# Fitting a minibinder to a Lamprocystis DUF4124 protein

A glutamate stands out among the alanines of a helix in the target, a DUF4124 domain-containing protein from Lamprocystis. A 67-residue minibinder lays two helices against this stretch. All structures and binding effects described here are predictions, and nothing has been measured.

Target sequence: MRLSSDTRWLLRVCPGVLAALLAGQPAAEEAAVQVYECHQGGKVTFSDEPCVGTEQTVKIDYSRPDAAQGEDAAFAAQAAEAQAGAVAQAAVLDSEILNLEQQITNQQTERDARVAALRQQLAQGTEDPNPSAWQAAMNQQIDATYNNYNDTILAQRRRLDQLQAQRQSLGSQGQR

Starting binder: DQLDRIIRPLRLEIRAIARALARARARGGSDDDEALVRSLRRQLRQLRPALDQVIKNNDNNKDNNDD

That glutamate, target E81, initially meets binder S39, R42, Q43 and Q46. The binder's second helix continues along target A84, A88 and V92 toward Q102, while its first helix touches target A91, D94, S95 and L98. Each trial mutates the running best, which at first is the starting binder.

## The target helix and its flanking surface

Q: What do E13L, R45S and N61F do in trial 1?

A: The modelled interface improves, and all three mutations enter the running best. In a shifted pose, binder L13 rests against target V33, I60 and Y62, whereas the glutamate had no lasting partner. Binder F61 keeps the contact with target Q102 and adds N99; position 45 stays unengaged. Burying more hydrophobic surface probably helps, though no single mutation can take the credit.

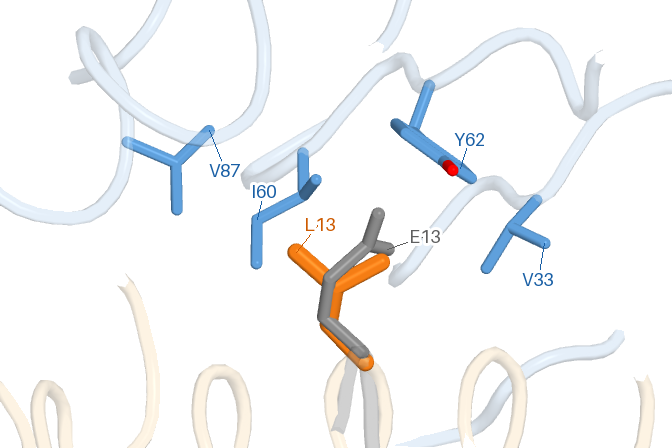
E13L near target V33, I60, Y62 and V87, with the old binder laid onto the new pose, the old side chain gray, the new one orange and target residues blue. In every panel, a dashed line is a polar contact in that particular model; the text counts only contacts that most of the models share.

Q: How does trial 2 fare with D4K, L10F and F61M?

A: It is inferior by the score. Binder F10 sits more fully on target V87, A88 and A91 than leucine did, while K4 loses a faint contact with target F46. Binder M61 still reaches target N99 and Q102. Flexible methionine may cover them less well than a flat ring, but the contacts do not settle the cause.

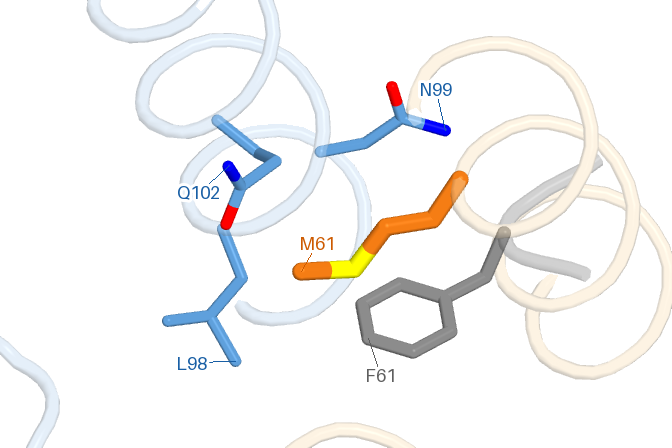
F61M beside target L98, N99 and Q102.

Q: What follows from L36F and N57D in trial 3?

A: The score is essentially unchanged, so neither is kept. As the pose shifts, binder position 36 trades target D66 for R64 and retains P65. Binder D57 preserves the hydrogen bond to target S95, plausibly because aspartate accepts such bonds much as asparagine does, although the backbone bond to target N99 disappears.

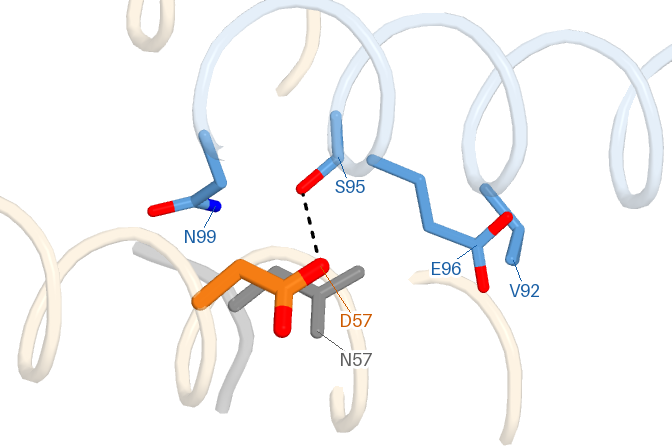
N57D among target V92, S95, E96 and N99.

Q: Trial 4 combines I6L, S39Y, Q43Y and Q46L. What happens?

A: The modelled interface deteriorates sharply. Binder positions 39, 43 and 46 all lose touch with target E81, giving up hydrogen bonds to its side chain and backbone. The tyrosines lean on target I60, Y62, A80 and A84, and binder L6 exchanges target A91 for L98. Replacing compact polar groups with bulk may be what shifts the pose.

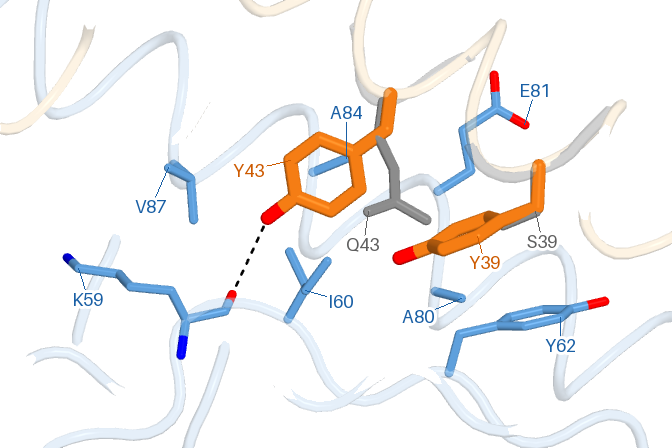
Q43Y and S39Y near target I60, Y62, A80, E81 and A84, with the old binder laid onto the new pose.

Q: And R8I with S39H, in trial 5?

A: The design is about level by the score, and the running best stays. Binder H39 hydrogen-bonds to target E81 as serine did and also touches A77, suggesting that a larger residue fits if it preserves that bond. Binder I8 takes over arginine's contact with target F46.

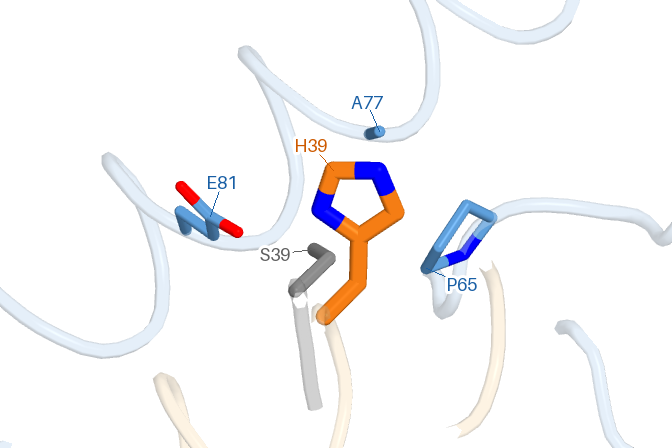
S39H with target P65, A77 and E81.

Q: Where do P9V, R23L and S39D lead in trial 6?

A: The result is far inferior by the score. Binder D39 loses the hydrogen bond to target E81, and their negative charges may repel. Binder L23 gives up a salt bridge with target E30, while position 9 slides from target F46 and I60 toward S47 and D48. Any of these could contribute.

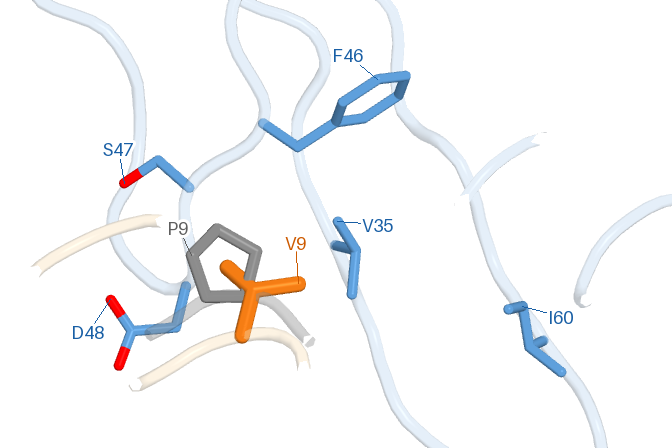
P9V near target V35, F46, S47, D48 and I60.

Q: What is the effect of R23E and V54Y in trial 7?

A: The modelled interface deteriorates severely, and the binder can no longer be placed reliably. In the running best, binder V54 nestles against target A91, V92 and S95, where tyrosine may be too large. Binder R23 pairs with target E30, which a glutamate could repel. Both explanations rest on the old contacts alone.

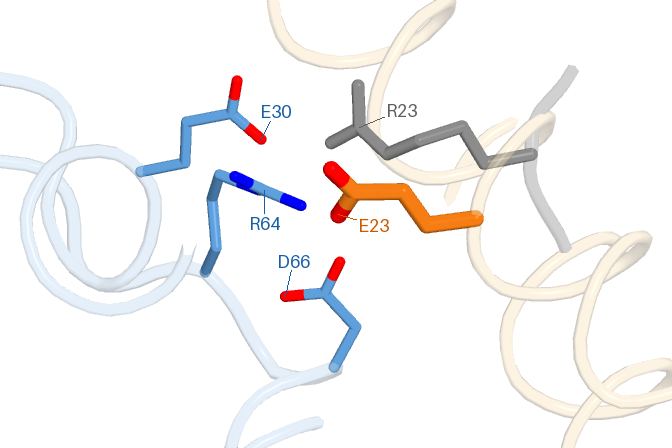
R23E near target E30, R64 and D66, with the variant laid onto the earlier design's pose.

## Around target A91, L98 and N99

Q: How do L3H and N65Q perform in trial 8?

A: The pair is superior by the score and is carried forward. Binder H3 keeps leucine's contacts with target S95 and L98 and adds a hydrogen bond to N99. Binder Q65 loses its predecessor's hydrogen bond to target Q102, but binder F61 gains a backbone bond there. Histidine's polar ring seems suited to this mixed patch, though its effect is not isolated.

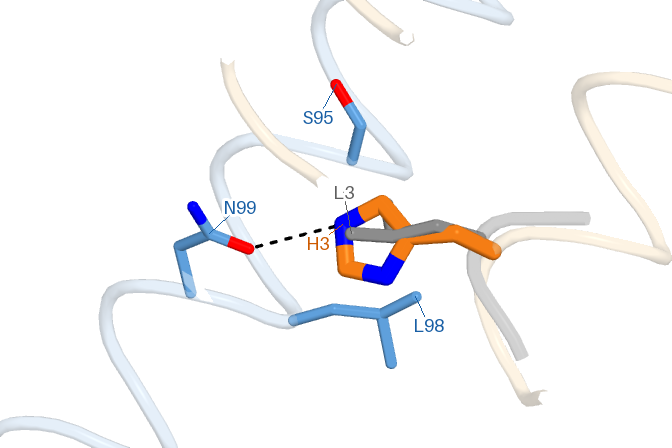
L3H beside target S95, L98 and N99.

Q: Trial 9 brings H3Y, L36V, S39V and L40V. How does it compare?

A: By the score, it is greatly inferior. Binder Y3 reaches the same target residues as histidine, but V39 has no hydroxyl to offer target E81 and only rests on A77. Binder V36 loses target P65, and position 40 remains marginal. The missing bond to target E81 is one plausible cause.

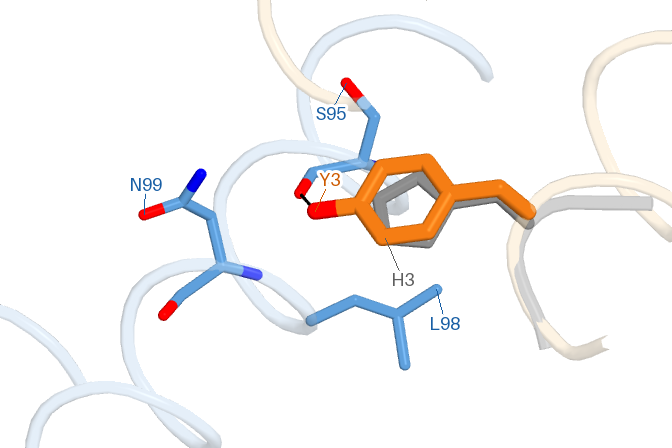
H3Y against target S95, L98 and N99.

Q: What comes of P9S, L40V and F61Q in trial 10?

A: The modelled interface deteriorates. Binder Q61 merely grazes target L98, N99 and Q102, which phenylalanine covered. Binder S9 retains only a trace of proline's contact with target F46, and V40 has no lasting partner. Reduced packing probably contributes, and the shifted pose also breaks the bond between binder H3 and target N99.

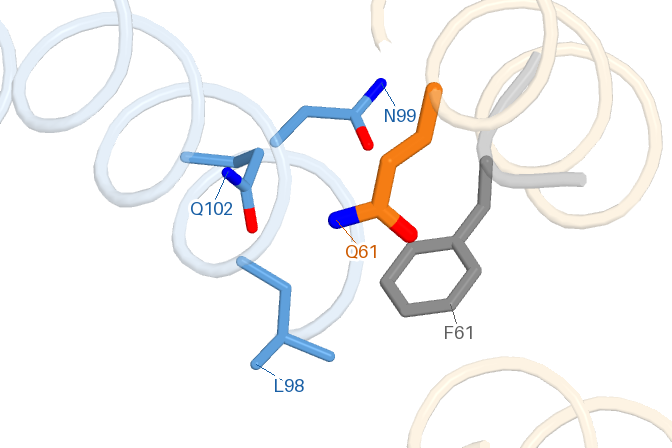
F61Q with target L98, N99 and Q102.

Q: How does the design respond to L10Y, A20Y and A50M in trial 11?

A: It is far inferior by the score, with no dependable pose to inspect. Binder A50 previously lay against target A88, L10 skimmed target V87 and A91, and A20 was free of lasting contact. All three mutations add bulk, so crowding between the helices is a reasonable guess.

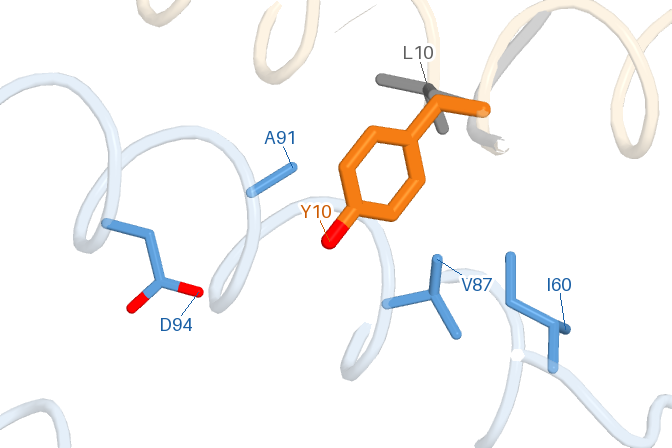
L10Y near target I60, V87, A91 and D94, with the variant laid onto the earlier design's pose.

Q: What about H3W, R5V, I6K and N64H in trial 12?

A: Here the modelled interface deteriorates. Binder W3 touches target N99 without histidine's hydrogen bond. Binder K6 keeps target D94, forming no salt bridge, and loses A91 and S95. Binder V5 drops the salt bridge to target E37, and H64 the backbone bond to target N106. These losses may add up.

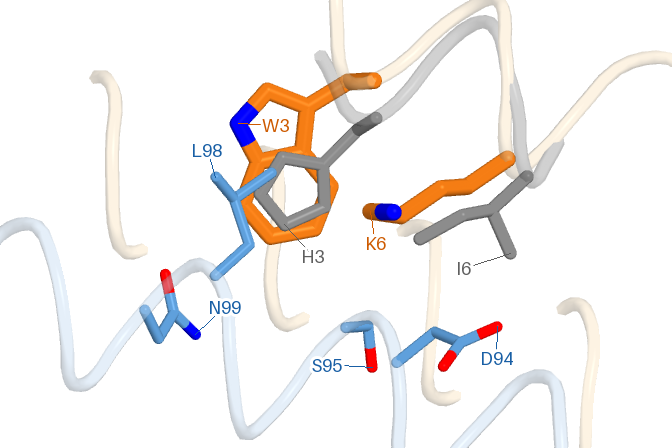
H3W and I6K near target D94, S95, L98 and N99, with the old binder laid onto the new pose.

## The flank around target F46, Y62 and R64

Q: What do I17E, R23F and L36F produce in trial 13?

A: The modelled interface deteriorates greatly, and the binder adopts a different pose. Binder E17 leaves target Y62, F36 leaves target P65 and D66, and F23 settles against target R64. Removing the like-charge pairing of binder R23 and target R64 evidently does not compensate, but the contacts do not reveal what drives the move.

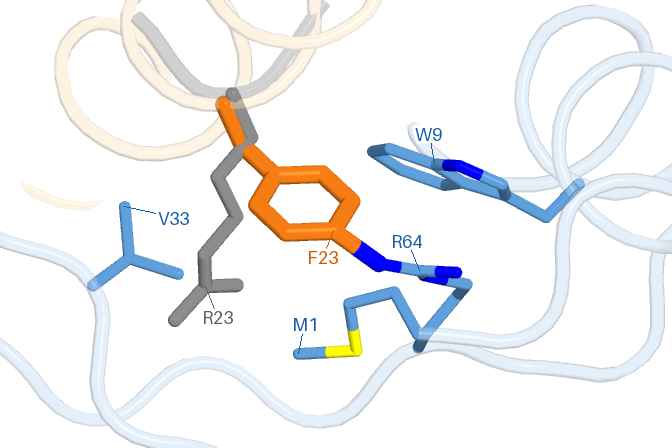
R23F with target M1, W9, V33 and R64, with the old binder laid onto the new pose.

Q: What if I17E is paired with Q2E, as in trial 14?

A: The score holds about steady, and neither mutation is retained. Binder E2 stays on target L98, while E17 keeps target Y62 and adds a salt bridge to R64. Binder L36 loses target P65 and D66, perhaps offsetting that gain. I17E thus seems unlikely to explain trial 13 by itself.

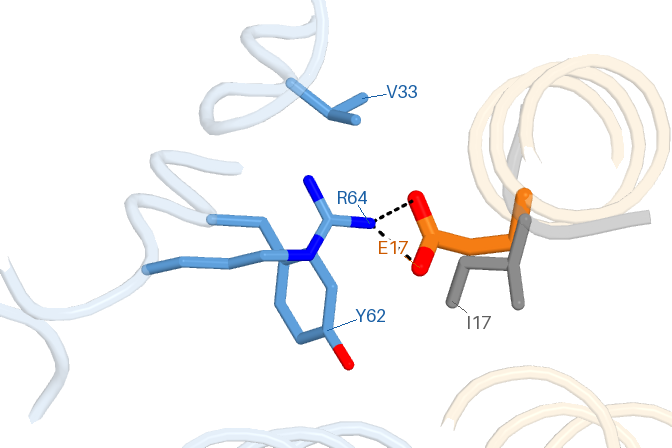
I17E beside target V33, Y62 and R64.

Q: How does trial 15 turn out with R5I and Q46F?

A: There is little change by the score, so the running best stands. Binder I5 loses arginine's contacts with target E37 and F46. The binder's own new F46 exchanges a hydrogen bond to the target E81 backbone for packing on A84 and G85. Either the gains and losses balance, or each matters little.

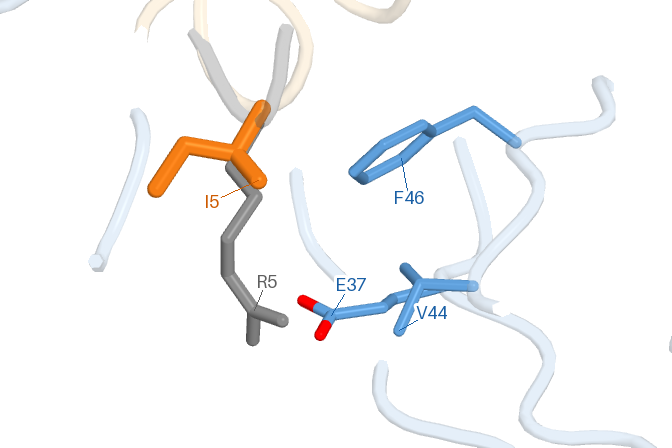
R5I near target E37, V44 and F46.

Q: What results from L13F and L36V in trial 16?

A: The modelled interface is comparable, and the mutations are set aside. Binder position 13 moves from target I60 and Y62 to V87 as the pose shifts, while V36 lets go of target P65 and D66. These flanking contacts appear replaceable.

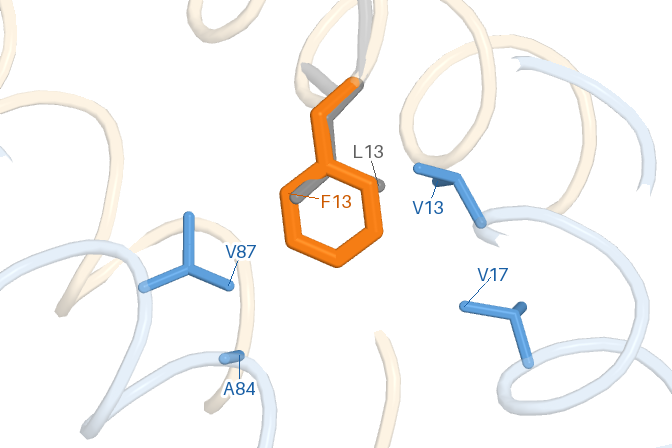
L13F near target V13, V17, A84 and V87, with the old binder laid onto the new pose.

## Along the binder's second helix

Q: Trial 17 introduces P9E, A35I, R42K and Q46F. What is the outcome?

A: This design is superior by the score and becomes the running best. Binder I35 reaches target A73, where alanine had no partner, and binder F46 covers target A84 and G85 in place of glutamine's bond to the E81 backbone. Binder K42 touches target E81 without arginine's salt bridge, and E9 leaves target F46, K59 and I60 as the pose shifts. Longer hydrophobic coverage of the helix may outweigh these losses, although Q46F brings no net gain alongside R5I in trial 15.

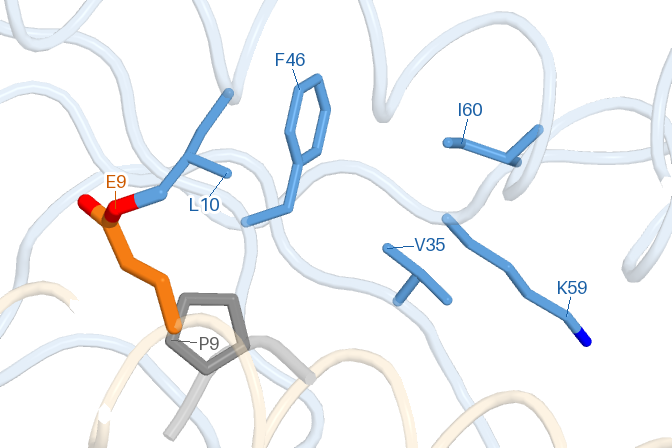
P9E with target L10, V35, F46, K59 and I60.

Q: What do V54A and F61L do in trial 18?

A: The modelled interface deteriorates, leaving the running best in place. Binder A54 loses target A91 and V92 and only brushes S95. Binder L61 keeps target N99 and Q102 but loses L98 and the backbone bond to Q102. The smaller side chains probably underfill their sites, and binder H3 loses its hydrogen bonds as the pose shifts.

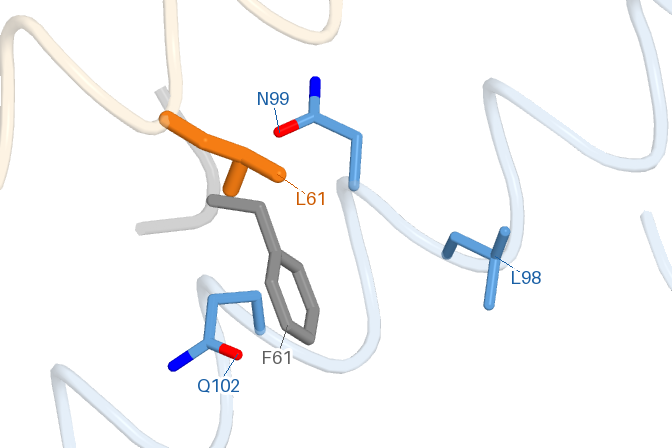
F61L beside target L98, N99 and Q102.

## The whole interface

The overall best design comes from trial 17. It carries L3H, P9E, E13L, A35I, R42K, R45S, Q46F, N61F and N65Q, is far superior to the start by the score, and has a confidently predicted interface.

Final binder: DQHDRIIRELRLLIRAIARALARARARGGSDDDEILVRSLRKQLSFLRPALDQVIKNNDNFKDNQDD

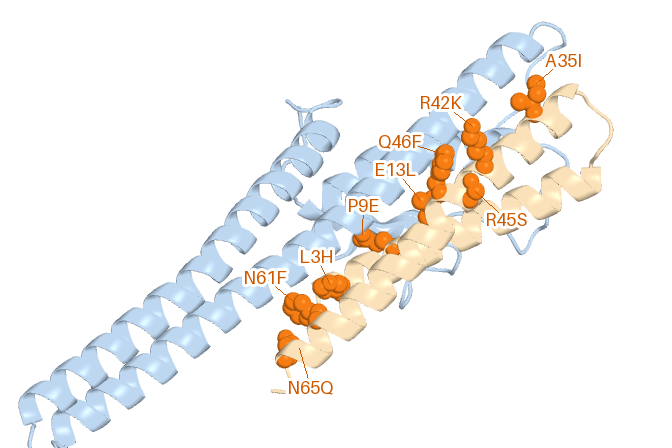
The whole final complex, with the target pale blue, the binder pale orange and side chains that differ from the start as orange spheres.

The predictions favor a hydrophobic strip along the target helix, whose small side chains leave a flat surface to cover. Binder I35, F46, L47, A50 and V54 span target A73 to S95, while binder I6 and L10 meet target A91. Near target L98, N99 and Q102, the favored designs place an aromatic ring at binder position 61 and histidine, which both packs and hydrogen-bonds, at position 3. They also keep a hydrogen-bond donor at binder position 39 for target E81, a glutamine nearby at 43, and a polar partner for target S95 at 57.

Contacts with target E37 and F46 look dispensable. The predictions disfavor designs that break the bond from binder position 39 to target E81, replace binder F61 with a nonaromatic residue, enlarge binder A50, or make binder V54 much larger or smaller. Because every trial changes several residues, these preferences remain inferences from combinations.